A lone lysine, flanked on its strand by a glutamate and a phenylalanine, marks the site considered here on IsdG, a heme-degrading monooxygenase from Bacillota. The site extends from the sheet to a neighbouring helix and loop.

The target sequence is: MFIETKKFTVKKGYAENIINKFSRPRNEDDTNERKKPQGLIDVTIMQKLRKEEHEEVIVMFRWESQEDHKNFKLSDAHKEGHKNKGEKPDFIINVSVDMYDVKHINM

The starting design, a helical minibinder of 72 residues, is: MSEMEKLALKIREVYYSDEYNYDEIYKLAEKLGKIIKGVDAYLLLSILSDPDVSKKQFDRVYEEFIEVIKKQ

Modelled complex:
């Protein structure tokens, strides 16, 4: 199991923008870029509860394997989903991307 | 400079351009992914080609990636 996390640090009041970006309803505009990729288990979106000057949202992608993540990143569907990424929103202060190999799950 | 290093430099140039274009990053990363070896190099490339990666993380990972591919 392979996990990718994206930690967004945003200006106060803007966590909803990140949450909405990654949780868009499938039934409103179910394009190819919205279909569940092969090997993606789920996406978990979490907002930090502790109140600070900035807000923090983690988007966690769970994959069956690293190969499935690699195949998605190289796919035409992934490319189409990121077309026109020419402008960065001013409310995003920082993004940290991390990847993990899952060694153990206690059940 | 090796072909791997040339492709990595082009990714960095596009990343820092005023007209950031993920399609160009993706094409460069696809070429580079076909010639690099090993899980470590792929993980670093995955971060360099991430559409959301911050400049701070990109810079740190870029230097690490260059060191890894010089050994190949």
């Amino acid at each position: 199991m392979f996990i990718e996390t994206k930690k967004f640090t945003v200006k106060k009041g803007y966590a909803e923008n990140i949450i909405n970006k990654f949780s868009r309803p499938r039934n409103e505009d179910d394009t190819n870029e919205r279909k569940k990729p092969q090997g993606l288990i789920d996406v978990t979106i979490m907002q930090k509860l502790r109140k600070e000057e900035h807000e923090e949202v983690i988007v966690m992608f769970r994959w069956e394997s690293q190969e499935d993540h690699k195949n998605f990143k190289l796919s035409d569907a992934h490319k189409e989903g990121h077309k026109n990424k020419g402008e960065k929103p001013d409310f995003i202060i920082n993004v940290s991307v991390d990847m993990y190999d899952v060694k153990h799950i206690n059940m | 400079m090796s072909e791997m290093e040339k492709l990595a430099l082009k990714i960095r140039e596009v990343y820092y351009s005023d007209e950031y274009n993920y399609d160009e990053i993706y094409k460069l990363a696809e070429k580079l992914g076909k010639i690099i070896k090993g899980v470590d190099a792929y993980l670093l490339l995955s971060i360099l080609s991430d559409p959301d990666v911050s400049k701070k993380q990109f810079d740190r990972v870029y230097e690490e990636f260059i060191e890894v591919i010089k050994k190949q």

All structures and binding outcomes are computed, and none has been tested by experiment. Each variant carries mutations in the binder and is compared with the parent sequence, the best design up to that point.

Q57N shortens a glutamine in helix 4 that rests against target Ser96 and Val97 and hydrogen-bonds to the Val97 backbone. The binder is expected to bind about as tightly. Asn57 keeps the hydrogen bond and the Ser96 contact, suggesting that either amide serves. The parent sequence stands, as it does whenever a variant brings no gain.

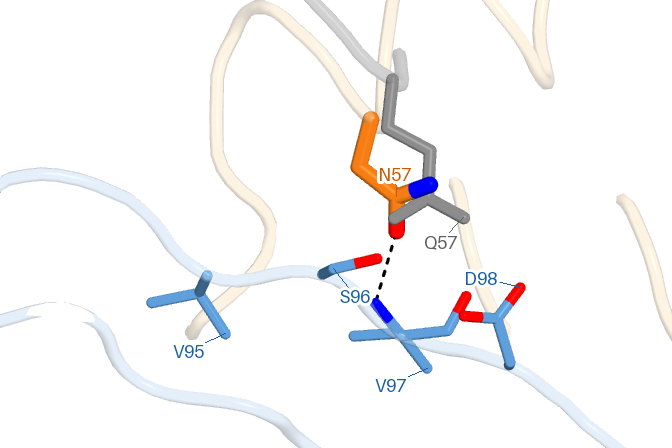
Q57N beside target Ser96 and Val97, with the old side chain gray, the new one orange and target residues blue. Each close-up shows one of several predicted models, with close polar atoms joined by dashes; the text goes by what most predictions agree on, which may be fewer bonds.

Q57M replaces the same glutamine, and its amide link to the target strand, with methionine. Predicted binding worsens, and the binder cannot be placed reliably. Methionine probably fails to satisfy the backbone group that both amides reach.

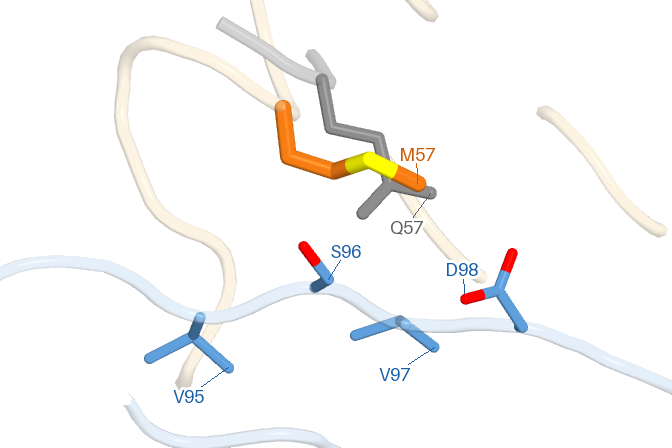
Q57M beside target Val95 to Asp98.

D50K reverses the charge of a loop aspartate that pairs with target Lys6 and Lys73, touches Val97 and lies near Glu4. The modelled complex seems more loosely bound and has no dependable arrangement. Repulsion from the lysines likely outweighs any attraction to Glu4.

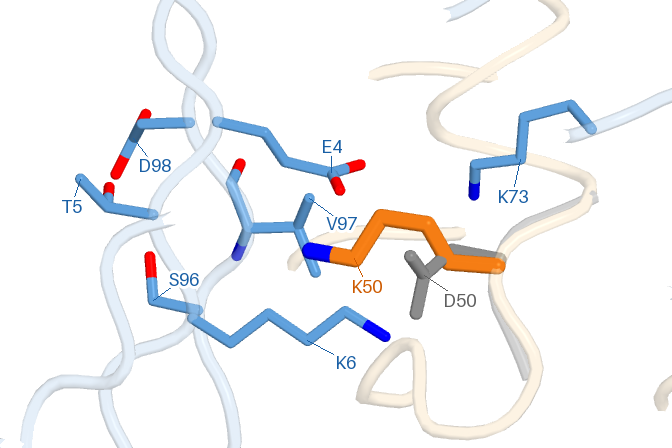
D50K, laid onto the pose of the parent sequence, near target Glu4, Lys6 and Lys73.

L43Y+Q57M enlarges a helix 3 leucine lying against target Phe2 and Met99, and again removes the amide bonded to Val97. The binder is expected to bind less tightly, and its placement is uncertain. Q57M alone does the same, so the tyrosine cannot be judged.

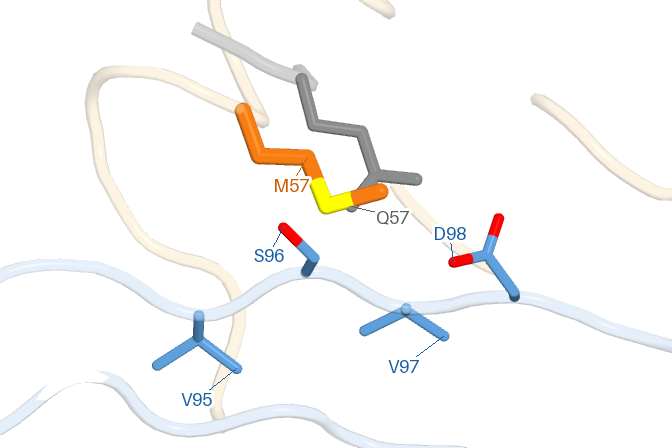
Q57M, from L43Y+Q57M, beside target Ser96 and Val97.

K27A removes a helix 2 lysine close to the like charge of target Lys79. Predicted binding holds. Ala27 makes no lasting contact, and the repulsion between two flexible lysines may be too weak to matter.

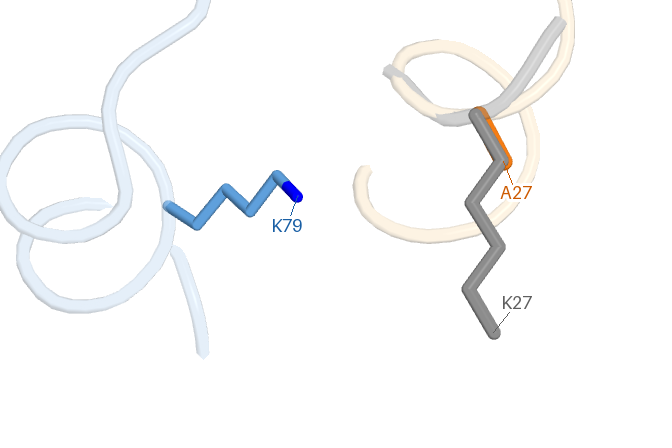
K27A opposite target Lys79.

Y42H puts a smaller ring in place of a helix 3 tyrosine that meets target Gln66 and Lys70. The modelled complex seems about as tightly bound. His42 has no stable partner and binder Ile47 leaves target Met99, so the tyrosine's contacts appear dispensable.

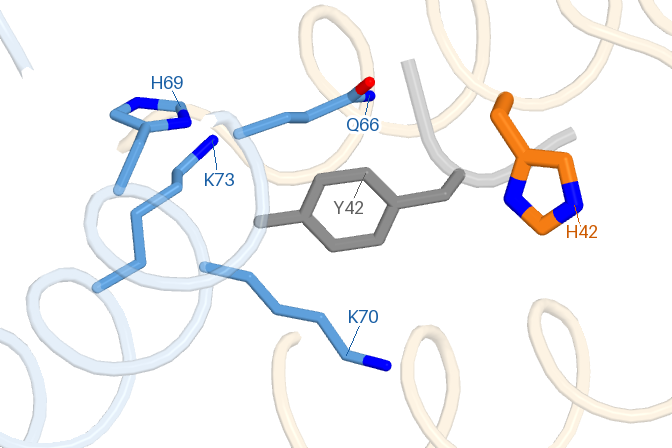
Y42H near target Gln66 and Lys70.

Y15L changes a helix 1 tyrosine that only grazes target Lys88. Expected binding is much the same. Leu15 makes no persistent contact, as befits a peripheral position.

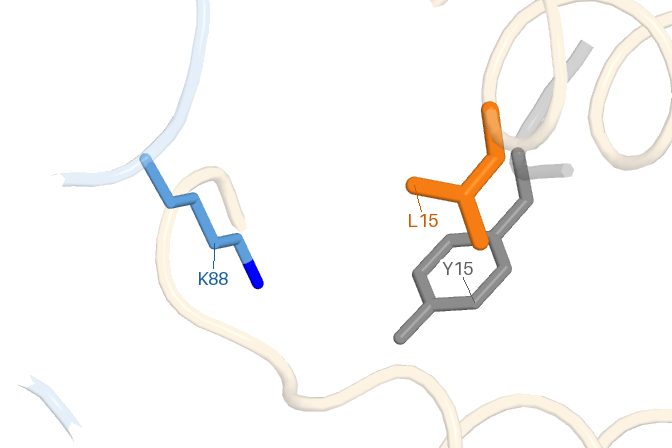
Y15L near target Lys88.

D50I substitutes a hydrophobic side chain for the aspartate bridging target Lys6 and Lys73. Computed binding worsens, with no well-defined complex. As both isoleucine and lysine do poorly here, the negative charge is probably what counts.

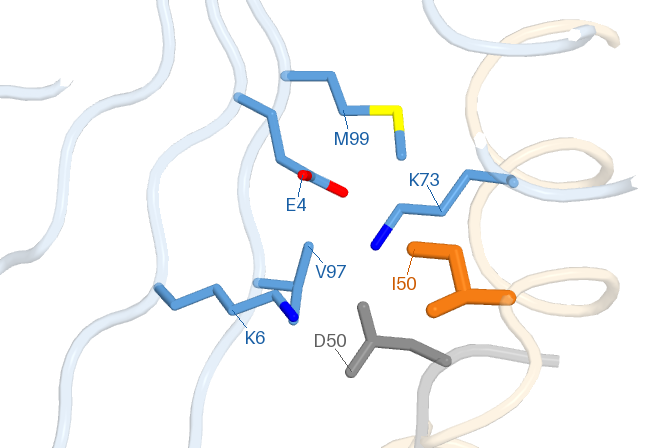
D50I among target Lys6, Lys73 and Val97.

Y15S exchanges the tyrosine brushing target Lys88 for a small polar residue. The modelled complex seems about as tightly bound. Ser15 has no steady partner, again suggesting that this position matters little. Elsewhere, target Lys85 trades its contact with binder Tyr20 for a salt bridge to binder Asp52.

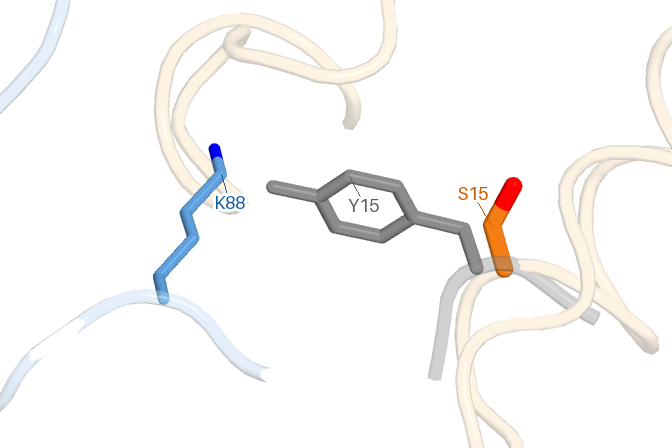
Y15S near target Lys88.

I47L moves the branch point of a helix 3 side chain that touches target Met99. The binder is expected to bind about as tightly. Leu47 reaches both Val97 and Met99, but binder Tyr42, Ser46 and Asp50 each lose some packing, which may cancel the gain.

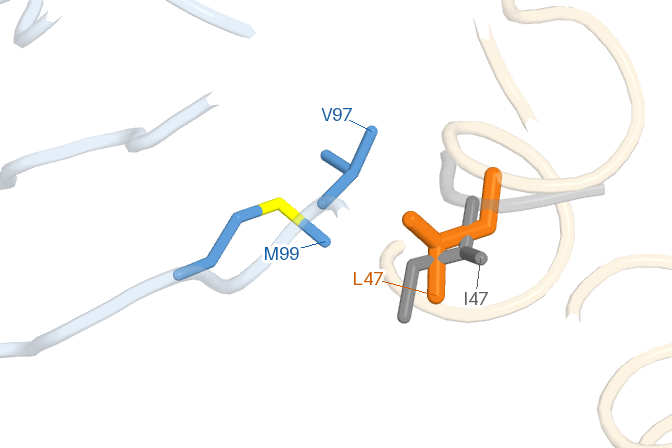
I47L beside target Val97 and Met99.

S54G removes the side chain of a loop serine that hydrogen-bonds to target Asn94 and the Val95 backbone. Predicted binding improves, and the mutation enters the parent sequence. Gly54 bonds to Val95 backbone to backbone, although binder Tyr20 loses target Lys85. Glycine's small size and conformational freedom plausibly let the loop settle directly against the strand.

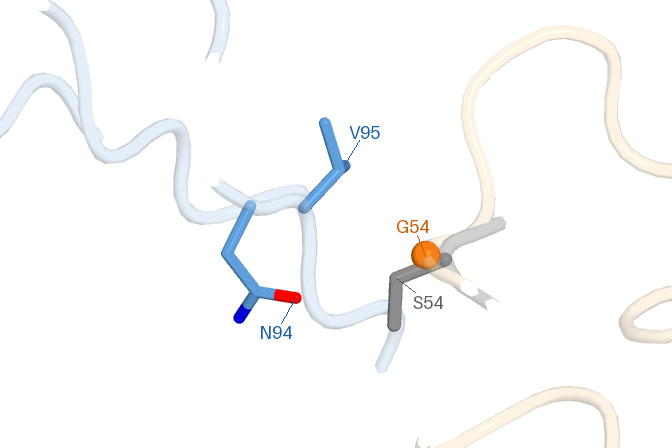
S54G beside target Asn94 and Val95.

Y26H alters a helix 2 tyrosine that, in this parent sequence, leans on target Lys79. The modelled complex seems more tightly bound, and the mutation is kept. His26 touches target Leu74 and Lys79 and hydrogen-bonds to the backbone of Lys73 and Ser75. The compact polar ring seems to suit the backbone groups exposed where the target helix breaks.

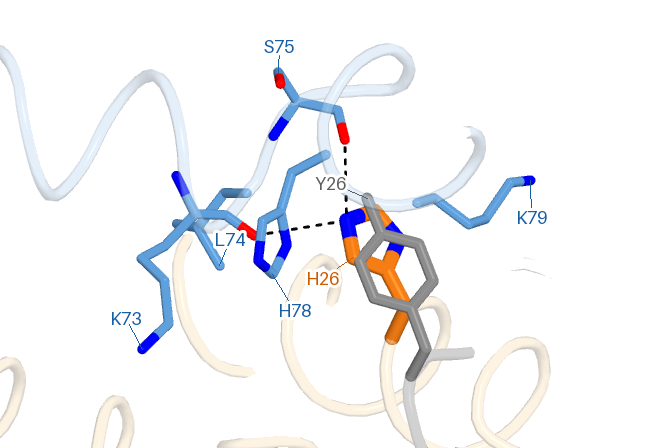
Y26H among target Lys73, Leu74, Ser75 and Lys79.

A29D+S46A adds a charge at a helix 2 alanine that scarcely reaches target Leu74, and trims a helix 3 serine lying on Met99. The binder is expected to bind less tightly. Ala46 still meets Met99, but Asp29 pairs with target Lys73 while binder Asp50 loses that bridge, and binder Asp52 leaves target Phe8. Competition for the lysine is a possible cause, though neither mutation is tested alone.

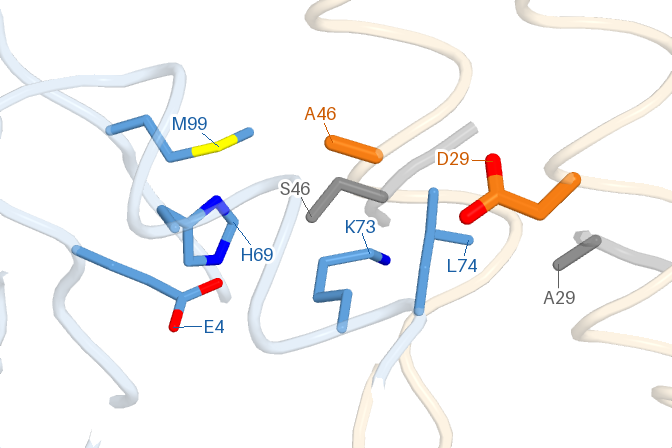
A29D+S46A near target Lys73, Leu74 and Met99.

L43N+P51W replaces both the leucine on target Phe2 and Met99 and a loop proline set against target His82 and Lys85. Predicted binding worsens greatly. Asn43 retains only Met99, Trp51 lies instead on target Lys88 and Pro89, and binder Asp52 loses its bridges to Lys6 and Lys21. Lost hydrophobic contact and a displaced loop could both contribute.

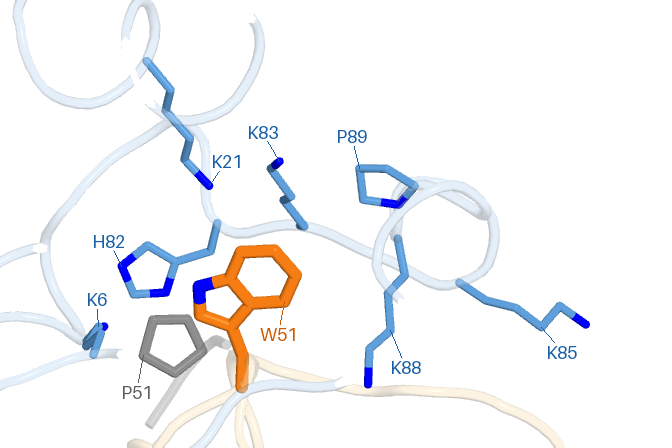
P51W, from L43N+P51W, near target His82, Lys85, Lys88 and Pro89.

D23E+Y42W lengthens a helix 2 aspartate now in marginal contact with target Lys79 and Lys83, and enlarges the tyrosine on target Lys70. The modelled complex seems more tightly bound, and both mutations are carried forward. Glu23 rests on Lys79, Trp42 spans Lys70, Lys73 and Leu74, and binder His26 gains a hydrogen bond to the Leu74 backbone. The broad indole may cover more of the helix's nonpolar surface, but its effect cannot be separated from the glutamate's.

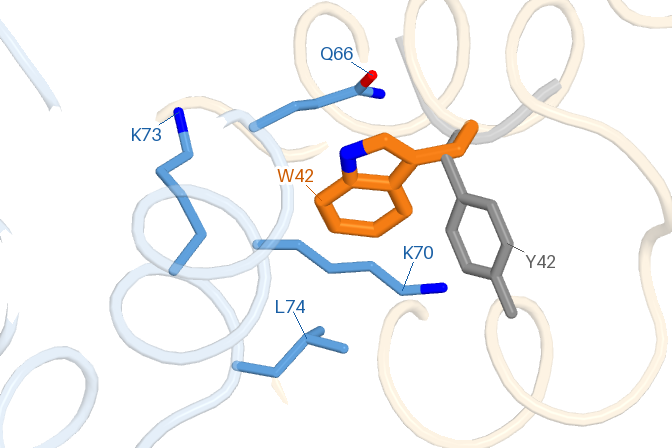
Y42W, from D23E+Y42W, beside target Lys70, Lys73 and Leu74.

G33S adds a side chain to a helix 2 glycine with no consistent target contact. The binder is expected to bind more tightly, and this variant becomes the parent sequence. Ser33 touches target Leu74. It may fill a small gap, and may also steady the helix relative to glycine.

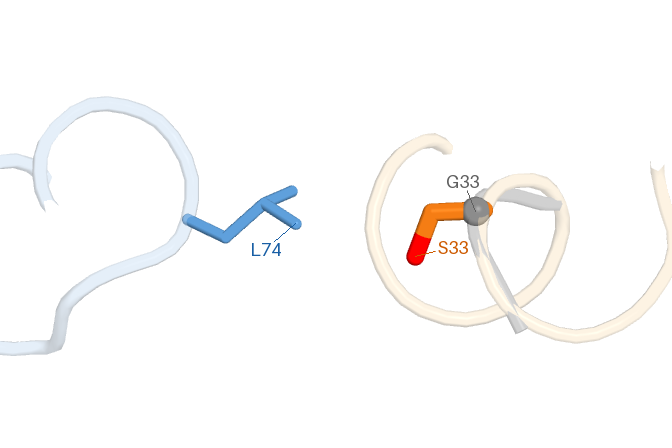
G33S beside target Leu74.

G54N restores a side chain at the glycine whose backbone bonds to target Val95. Predicted binding worsens sharply. Asn54 hydrogen-bonds to target Asn94 and the Val95 backbone, much as serine does, while binder Gln57 loses target Ser96. Side-chain bonds here appear to be a poor substitute for direct backbone pairing.

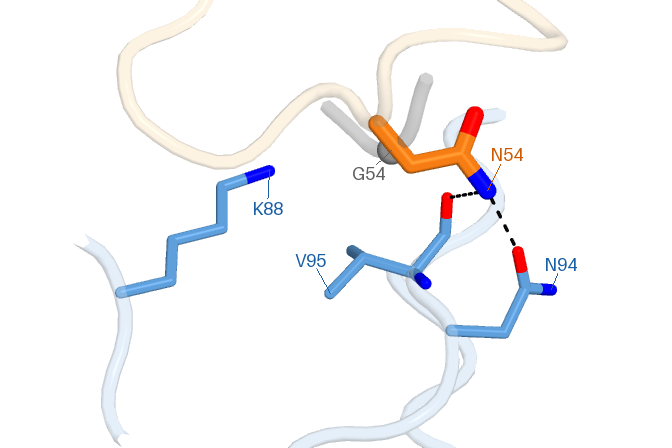
G54N beside target Asn94 and Val95.

D50E+D52E lengthens two loop acids: Asp50, paired with target Lys6 and Lys73, and Asp52, which bridges Lys6, Lys21 and Lys85 and touches Phe8. The modelled complex seems more loosely bound. Glu50 keeps its bridges, but Glu52 retains only Lys21 and shifts onto Val95, and binder Pro51 leaves target His78 and His82. With charge unchanged, length is the likely problem, at one position or both.

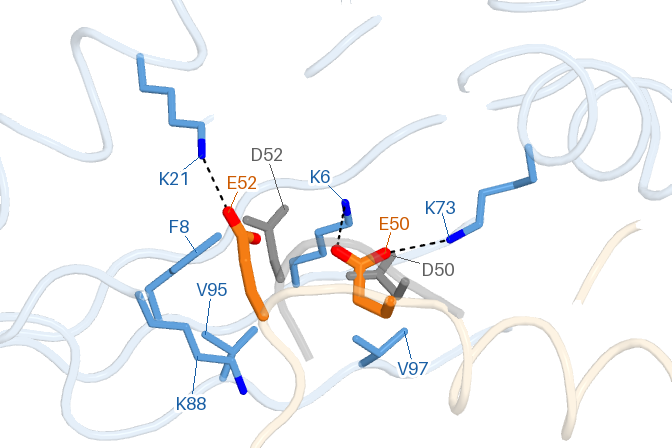
D50E+D52E among target Lys6, Phe8, Lys21 and Lys73.

E23T puts a short neutral residue in place of the glutamate resting on target Lys79. The binder is expected to bind about as tightly. Thr23 keeps that contact, suggesting that charge is unnecessary here, although binder Val53 loses a backbone hydrogen bond to target Lys88.

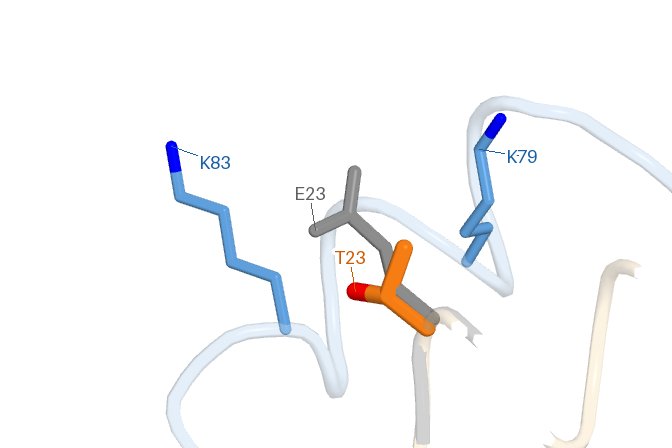
E23T near target Lys79 and Lys83.

The best design carries D23E+Y26H+G33S+Y42W+S54G. Its interface is modelled with confidence, and its predicted binding is far better than that of the starting design.

Its sequence is: MSEMEKLALKIREVYYSDEYNYEEIHKLAEKLSKIIKGVDAWLLLSILSDPDVGKKQFDRVYEEFIEVIKKQ

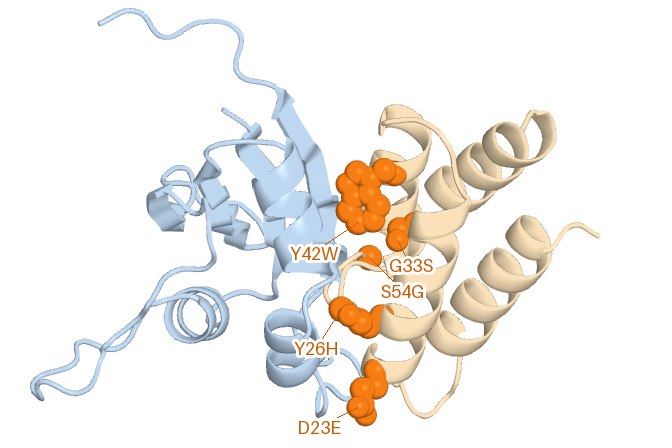
The final complex, with the target pale blue, the binder pale orange and side chains that differ from the start as orange spheres.

Against this target, the predictions favor a compact acidic loop. Binder Asp50 and Asp52 share target Lys6 and engage the surrounding lysines, Pro51 lies against target His78 and His82, and Gly54 pairs directly with the Val95 backbone. Further along the sheet, they favor an amide at binder position 57 for the target Val97 backbone, with aliphatic side chains retained at 43 and 47 over the patch formed by target Phe2 and Met99. Around target Leu74, the preferred binder has histidine at 26, serine at 33 and tryptophan at 42, the last supported only in combination with D23E. Binder positions 15, 23 and 27 tolerate change.

The predictions argue against a positive or hydrophobic residue at binder position 50, methionine at 57, and serine or asparagine at 54. Paired mutations give less specific warnings against longer acids in the loop, a bulky residue at 51 together with a polar one at 43, and a rival acid near target Lys73.